# Designing a minibinder for a myosin motor domain-containing protein

The target is a myosin motor domain-containing protein from Bilateria.

Target sequence: MTVMGMSEEEQTQFLRVVMGVLHMGLITFVEKGNYAVVEDDQYLEFPAYLLGLDAAQLRRKLTSRVLDSKWGSRSETIEMQQNVEQANYIRDAWAKALYTRIFDRLVDVSRVCV

Starting minibinder: NKAAIMIAIKKQLKELEKGFEELLKIQKKLRKAKKKKNPKTAKKLEKELEKHAKKLLKTFKKIFKIIKKAA

Structure prediction before any mutation:
Amino acid sequence: MTVMGMSEEEQTQFLRVVMGVLHMGLITFVEKGNYAVVEDDQYLEFPAYLLGLDAAQLRRKLTSRVLDSKWGSRSETIEMQQNVEQANYIRDAWAKALYTRIFDRLVDVSRVCV
Amino acid sequence: NKAAIMIAIKKQLKELEKGFEELLKIQKKLRKAKKKKNPKTAKKLEKELEKHAKKLLKTFKKIFKIIKKAA
Repeated sequence: MTVMGMSEEEQTQFLRVVMGVLHMGLITFVEKGNYAVVEDDQYLEFPAYLLGLDAAQLRRKLTSRVLDSKWGSRSETIEMQQNVEQANYIRDAWAKALYTRIFDRLVDVSRVCV
Repeated sequence: NKAAIMIAIKKQLKELEKGFEELLKIQKKLRKAKKKKNPKTAKKLEKELEKHAKKLLKTFKKIFKIIKKAA
């Protein structure tokens, strides 16, 4: 079962993540009270599916920022809503990070197999 | 010939990098065209995006083939 190089399943997962990243780039935002909201939620569904997330998780990751608040020995998580410029940056940064991870994996596999 | 194979793979990896950057540029233009409600420009950019996405996927598959042959 284990084969040098890339299994058919691993190749499918690479392509799935690449397609998810490409479709993520189609997501747009509008401002509502100075905060970003996804303009059309239907554009969340396909990228979320391809990336193994639900649409609510993807929306949250794109439009909010998590801050830790530490206070004595306690820690609390604060969710900060972002404006459209920030949401655009988050979308683009995440897409690039995911692609870089895929690219680096492909380089690693190439070095091992050749 | 391992050196020739690695040169071929490196060439394809460079094409992936360029292709991904170009794709991001097209996506940005498409988002702008849709925001401005310019359907003719949006349609052109959707076709261009599809063409470049297909090329990117072909480059991935080409790399997969080279690796498979070498393994």

Every structure and binding effect described here is a computed prediction, not a measurement.

## 1. What does I67Y do to the second helix's contacts?

The binder's I67 rests against target V109 and C113. Tyrosine brings a large predicted loss, and the starting design remains the baseline. The variant cannot be placed reliably on the target, so its contacts are unknown. A rigid ring may be too bulky here.

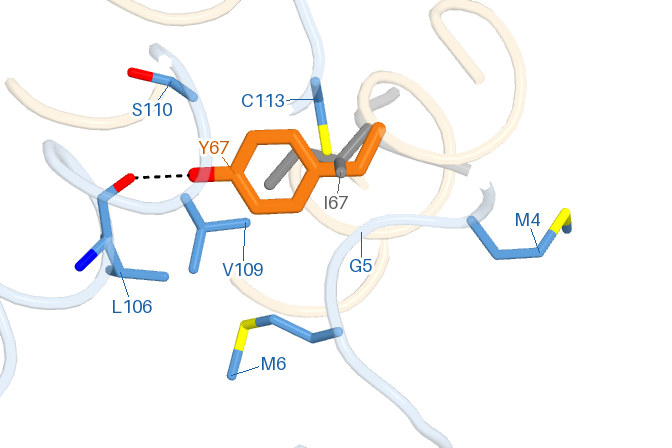
I67Y near target V109, S110 and C113, with the old side chain in gray, the new one in orange and target residues in blue. The close-ups each come from a single predicted structure, whose polar contacts are dashed; the discussion ignores those that don't recur across predictions.

## 2. How does E17N affect the interface?

The binder's E17, on helix 1, has no consistent target partner. With asparagine, predicted affinity increases greatly, and this variant becomes the baseline. N17 contacts target F103 and hydrogen-bonds to target Y99, including through backbone, while binder F60 leaves Y99. A short, neutral amide probably suits these aromatic neighbors better than a charged carboxylate.

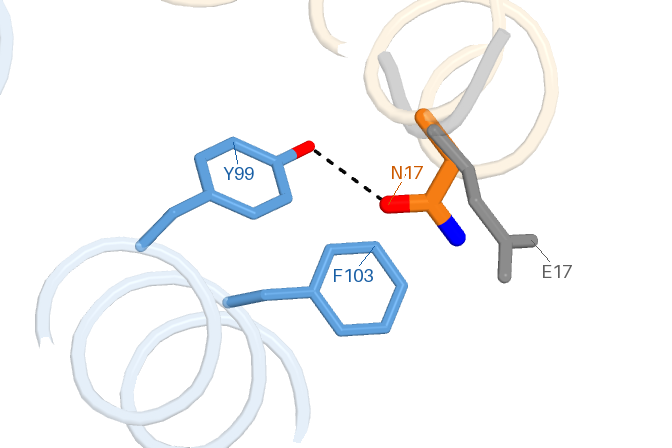
E17N beside target Y99 and F103.

## 3. Does side-chain shape matter in L13I?

On helix 1 of the baseline, L13 touches target F103 and L106. Isoleucine comes out behind in the prediction and is dropped. I13 keeps L106 and reaches V107 but loses F103, and binder N17 loses its hydrogen bonds to target Y99. Branching nearer the backbone may disturb the fit along this helix, despite new contacts elsewhere.

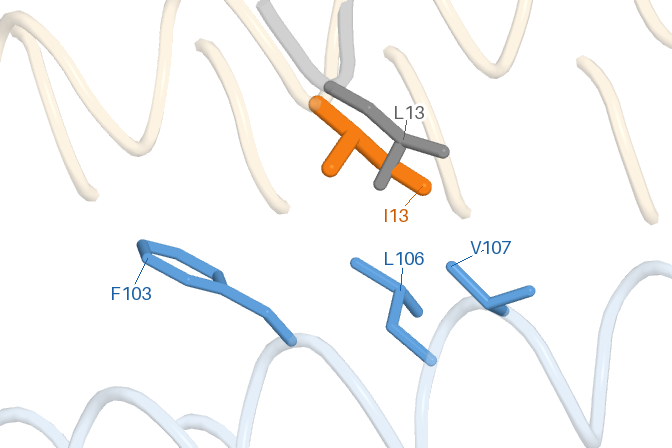
L13I with target F103, L106 and V107.

## 4. What follows from R31Q, F60Y and A71M together?

Binder R31 hydrogen-bonds to the backbone of target G25, touches T28 and the like-charged R91, and forms a salt bridge with D92. Binder F60 lies against target V18, I102 and L106, while the terminal A71 grazes V3, M4, G5 and C113.

The combination is predicted to be very harmful, and the baseline stands. No dependable bound structure emerges. Removing the arginine's polar contacts or pushing a hydroxyl into a hydrophobic patch could be costly, but no substitution can be singled out.

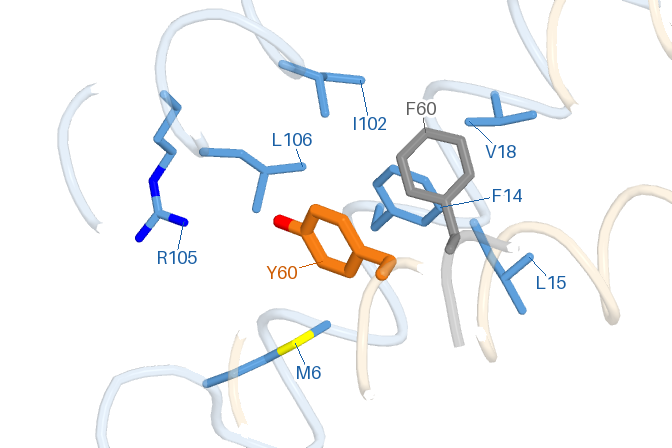
F60Y among target L15, V18, I102 and L106.

## 5. How does the binder respond to F20Y, L24M and A71Q?

On helix 1, F20 touches target V21 and Y99, and L24 touches target K96. The binder's A71 only skims the target's ends.

The trio gives a predicted gain and joins N17 in the baseline. Y20 stays against target Y99, M24 brushes L22, and Q71 remains peripheral. Binder L56 and K61 pick up target L22 and L15, respectively, although N17's backbone hydrogen bond and R31's salt bridge disappear. Helix 2 may sit more snugly, but the credit belongs to the set.

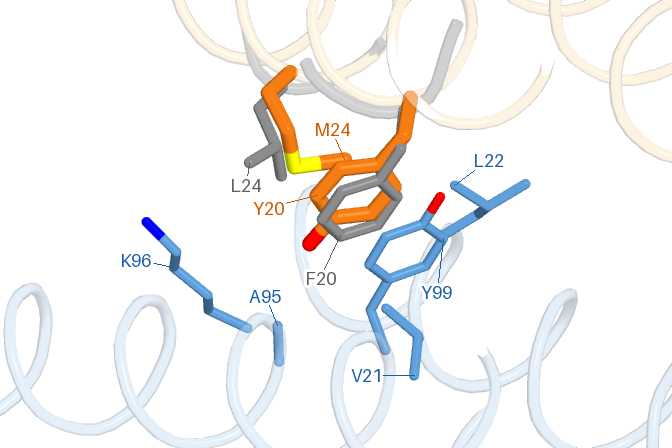
F20Y and L24M near target V21, L22, K96 and Y99.

## 6. What happens when K2E reverses a charge?

K2, at the start of binder helix 1, leans on target V114. Predicted affinity is essentially unchanged, so the baseline keeps lysine. E2 hardly reaches V114, while binder Y20 gains target V21 and a hydrogen bond to the backbone of A95. With no charged partner evident, the charge at position 2 probably matters little.

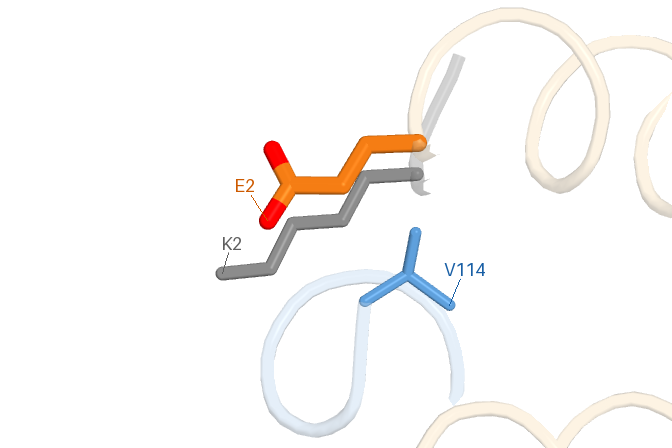
K2E next to target V114.

## 7. What does F64L reveal about an aromatic ring?

F64, on binder helix 2, spans target M6, Q11, F14, L15 and L106. Leucine is predicted to be harmless but offers no gain, and F64 stays. L64 retains only Q11, and other helix 2 contacts lapse. New helix 1 contacts, Y20 with target K96 and M24 with target V21, may compensate.

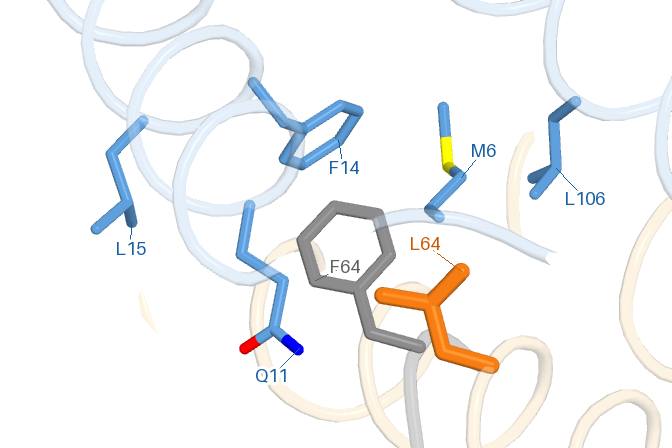
F64L amid target M6, Q11, F14, L15 and L106.

## 8. What is the joint effect of Q27A, L56A and F64M?

Binder Q27 hydrogen-bonds to the backbone of target L22 and touches G25. Binder L56 also meets L22, and F64 covers the patch around target F14 and L15.

The variant comes out level in the prediction and is not kept. The binder shifts on the target: A27 keeps G25, A56 meets F14, and M64 holds only M6. Binder N17 regains its backbone hydrogen bond to target Y99. The repositioning may offset the lost contacts, so these side chains are not necessarily dispensable individually.

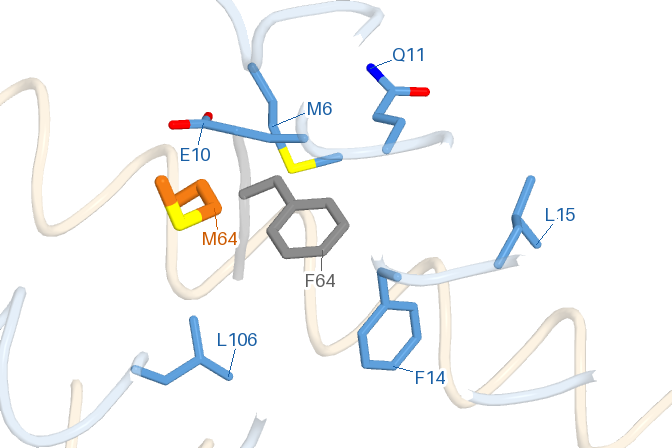
F64M near target M6, Q11, F14 and L15.

## 9. How do L23S, L30E and L49I play out?

Binder L23 contacts target L22. Binder L49 rests on target L26, which L30 only grazes.

There is no clear predicted gain or loss, and the baseline is retained. S23 and I49 make only faint contact, while E30 settles against target L26. Binder E46 and E50 form hydrogen bonds with target Y43 and H23, respectively, perhaps balancing the weaker hydrophobic packing.

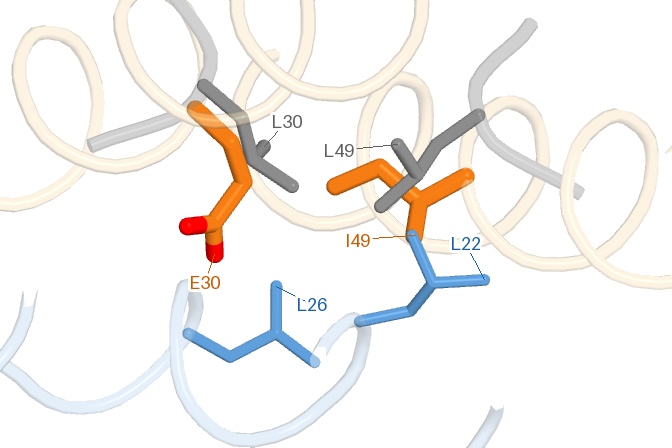
L49I and L30E near target L22 and L26.

## 10. How does arginine compare with lysine in K34R?

K34, late in binder helix 1, hydrogen-bonds to target Y43. The substitution is predicted to be neutral and is left out. R34 lies against Y43 without that bond, and binder L56 loses target L22. Either long, positive side chain seems acceptable at this edge.

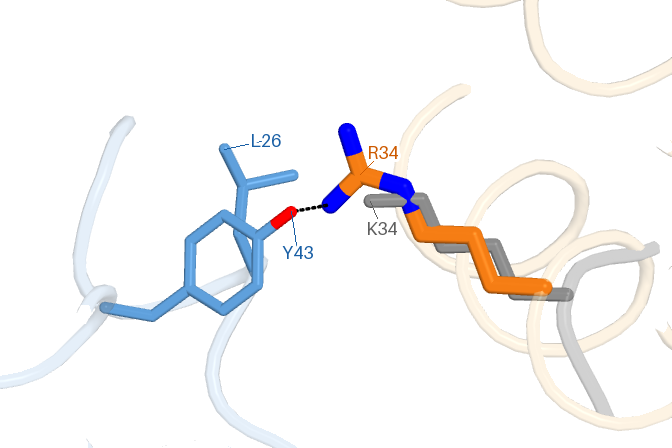
K34R beside target L26 and Y43.

## 11. What does moving a branch do in L23I?

L23, midway along binder helix 1, sits against target L22. Isoleucine comes out ahead in the prediction and enters the baseline. I23 has the same partner, but binder Y20 gains target V21 and K96, and binder M24 gains K96. The benefit may be indirect, with the new shape helping its neighbors settle.

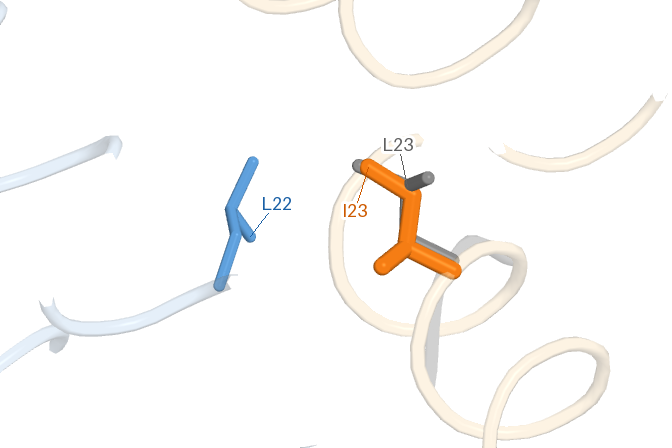
L23I against target L22.

## 12. What comes of trimming a side chain with L16A?

The binder's L16 touches target F103 and makes a backbone hydrogen bond with Y99. Predicted affinity holds steady, and L16 remains. A16 only brushes Y99, binder Y20 and M24 leave target K96, and binder F60 gains target F14. The contacts do not readily explain why these losses cost so little.

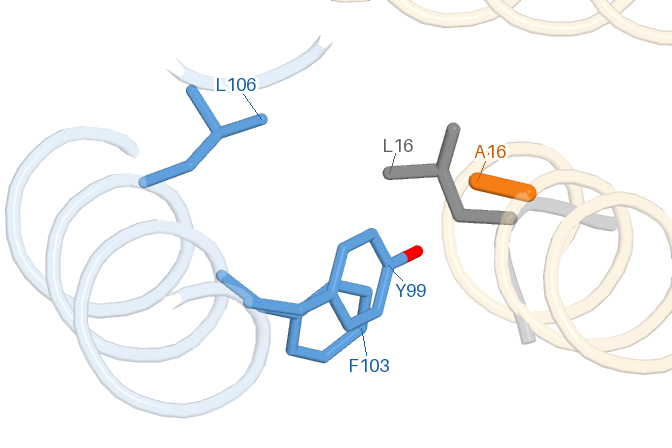
L16A near target Y99, F103 and L106.

## 13. Does the flexibility of L57M make a difference?

L57, on binder helix 2, contacts target V18 and M19. The prediction shows about the same affinity, so the baseline is unchanged. M57 keeps both partners and adds L15, while binder Y20 loses target K96. This hydrophobic surface seems to accept either side chain.

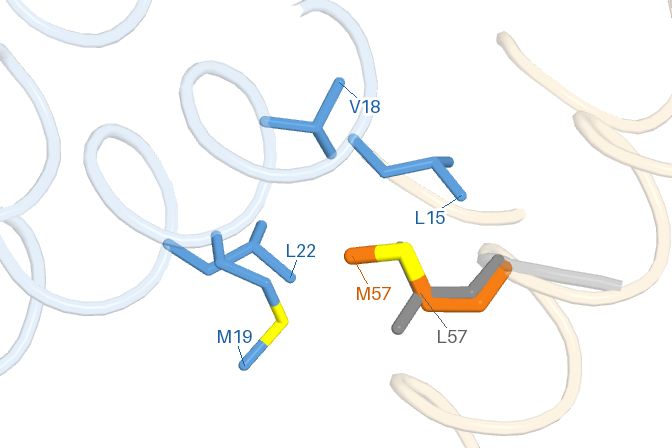
L57M with target L15, V18, M19 and L22.

## 14. How does I67M fit near the binder's end?

In the current baseline, I67 touches target S110 and C113. Methionine is predicted to be harmless, without an advantage, and is not adopted. M67 adds target M6 and V109, while binder Y20 and M24 lose target K96. A flexible chain can probably adapt to a space that tyrosine's ring could not.

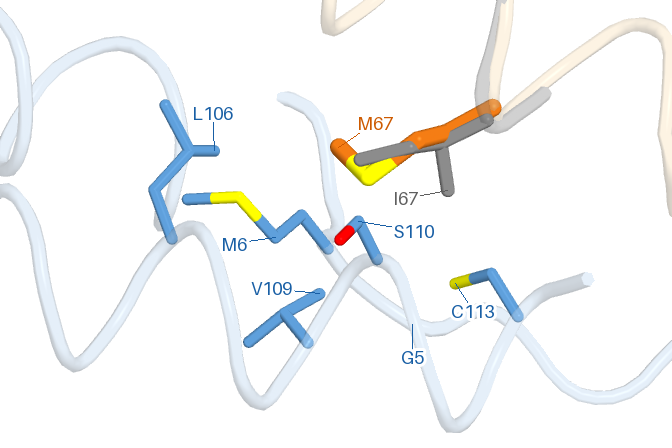
I67M near target M6, V109, S110 and C113.

## 15. What does a ring bring in L56Y?

L56, on binder helix 2, rests against target L22. With tyrosine, predicted affinity decreases sharply, and the baseline keeps leucine. Y56 instead meets target V18 and Y99, hydrogen-bonding to the latter. Binder L16 loses its own bond to Y99, and Y20 loses target V21 and K96. The ring probably crowds helix 1, whereas the small alanine in variant 8 was tolerated.

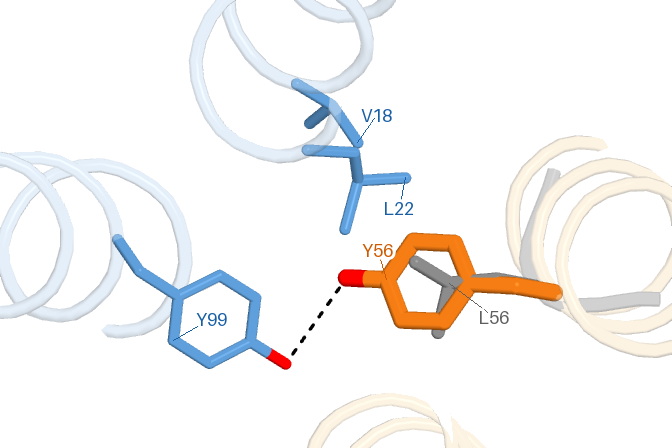
L56Y among target V18, L22 and Y99.

## 16. How does Y20H change an aromatic contact?

Binder Y20 now touches target V21, L22, K96 and Y99 and hydrogen-bonds to the backbone of A95. Histidine produces a predicted loss and is set aside. H20 keeps only Y99, and binder K34 and L49 lose target Y43 and L26, respectively. The smaller, more polar ring probably covers this site less well than tyrosine or phenylalanine.

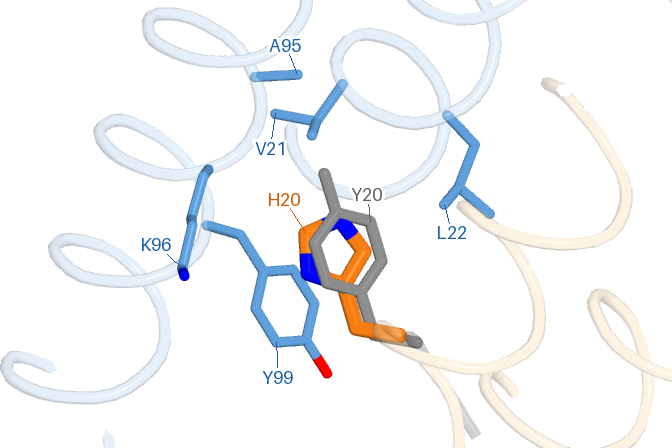
Y20H with target V21, L22, A95, K96 and Y99.

## What the predictions favor for this target

The best design overall is variant 11, which carries E17N, F20Y, L23I, L24M and A71Q and comes out far ahead of the start in the prediction.

Final sequence: NKAAIMIAIKKQLKELNKGYEEIMKIQKKLRKAKKKKNPKTAKKLEKELEKHAKKLLKTFKKIFKIIKKAQ

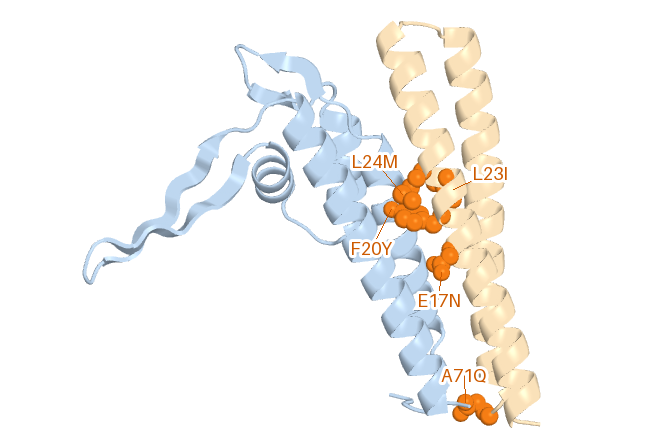
The final complex, with the target in pale blue, the binder in pale orange and side chains that differ from the start as orange spheres.

The predictions favor a mostly hydrophobic interface built from both binder helices. On helix 1, they prefer leucine to isoleucine at 13, against target F103, L106 and V107, but isoleucine to leucine at 23, against target L22. Position 17 suits neutral asparagine beside target F103. Position 20 suits a large aromatic ring between target V21, K96 and Y99. Binder Q27, R31 and K34 add hydrogen bonds to target L22, G25 and Y43, though Q27's and K34's can be lost without a net predicted cost in the variants tried.

On helix 2, F60 lies against target L15, V18, Y99, I102 and L106, although its importance is never tested alone. Positions 57, 64 and 67 tolerate other nonpolar side chains, such as methionine, without a predicted gain.

The predictions argue against tyrosine at binder positions 56 and 67, histidine at 20, glutamate at 17, and the combination of R31Q, F60Y and A71M. They favor side chains that let their neighbors fit, since a new contact or hydrogen bond can displace more than it adds.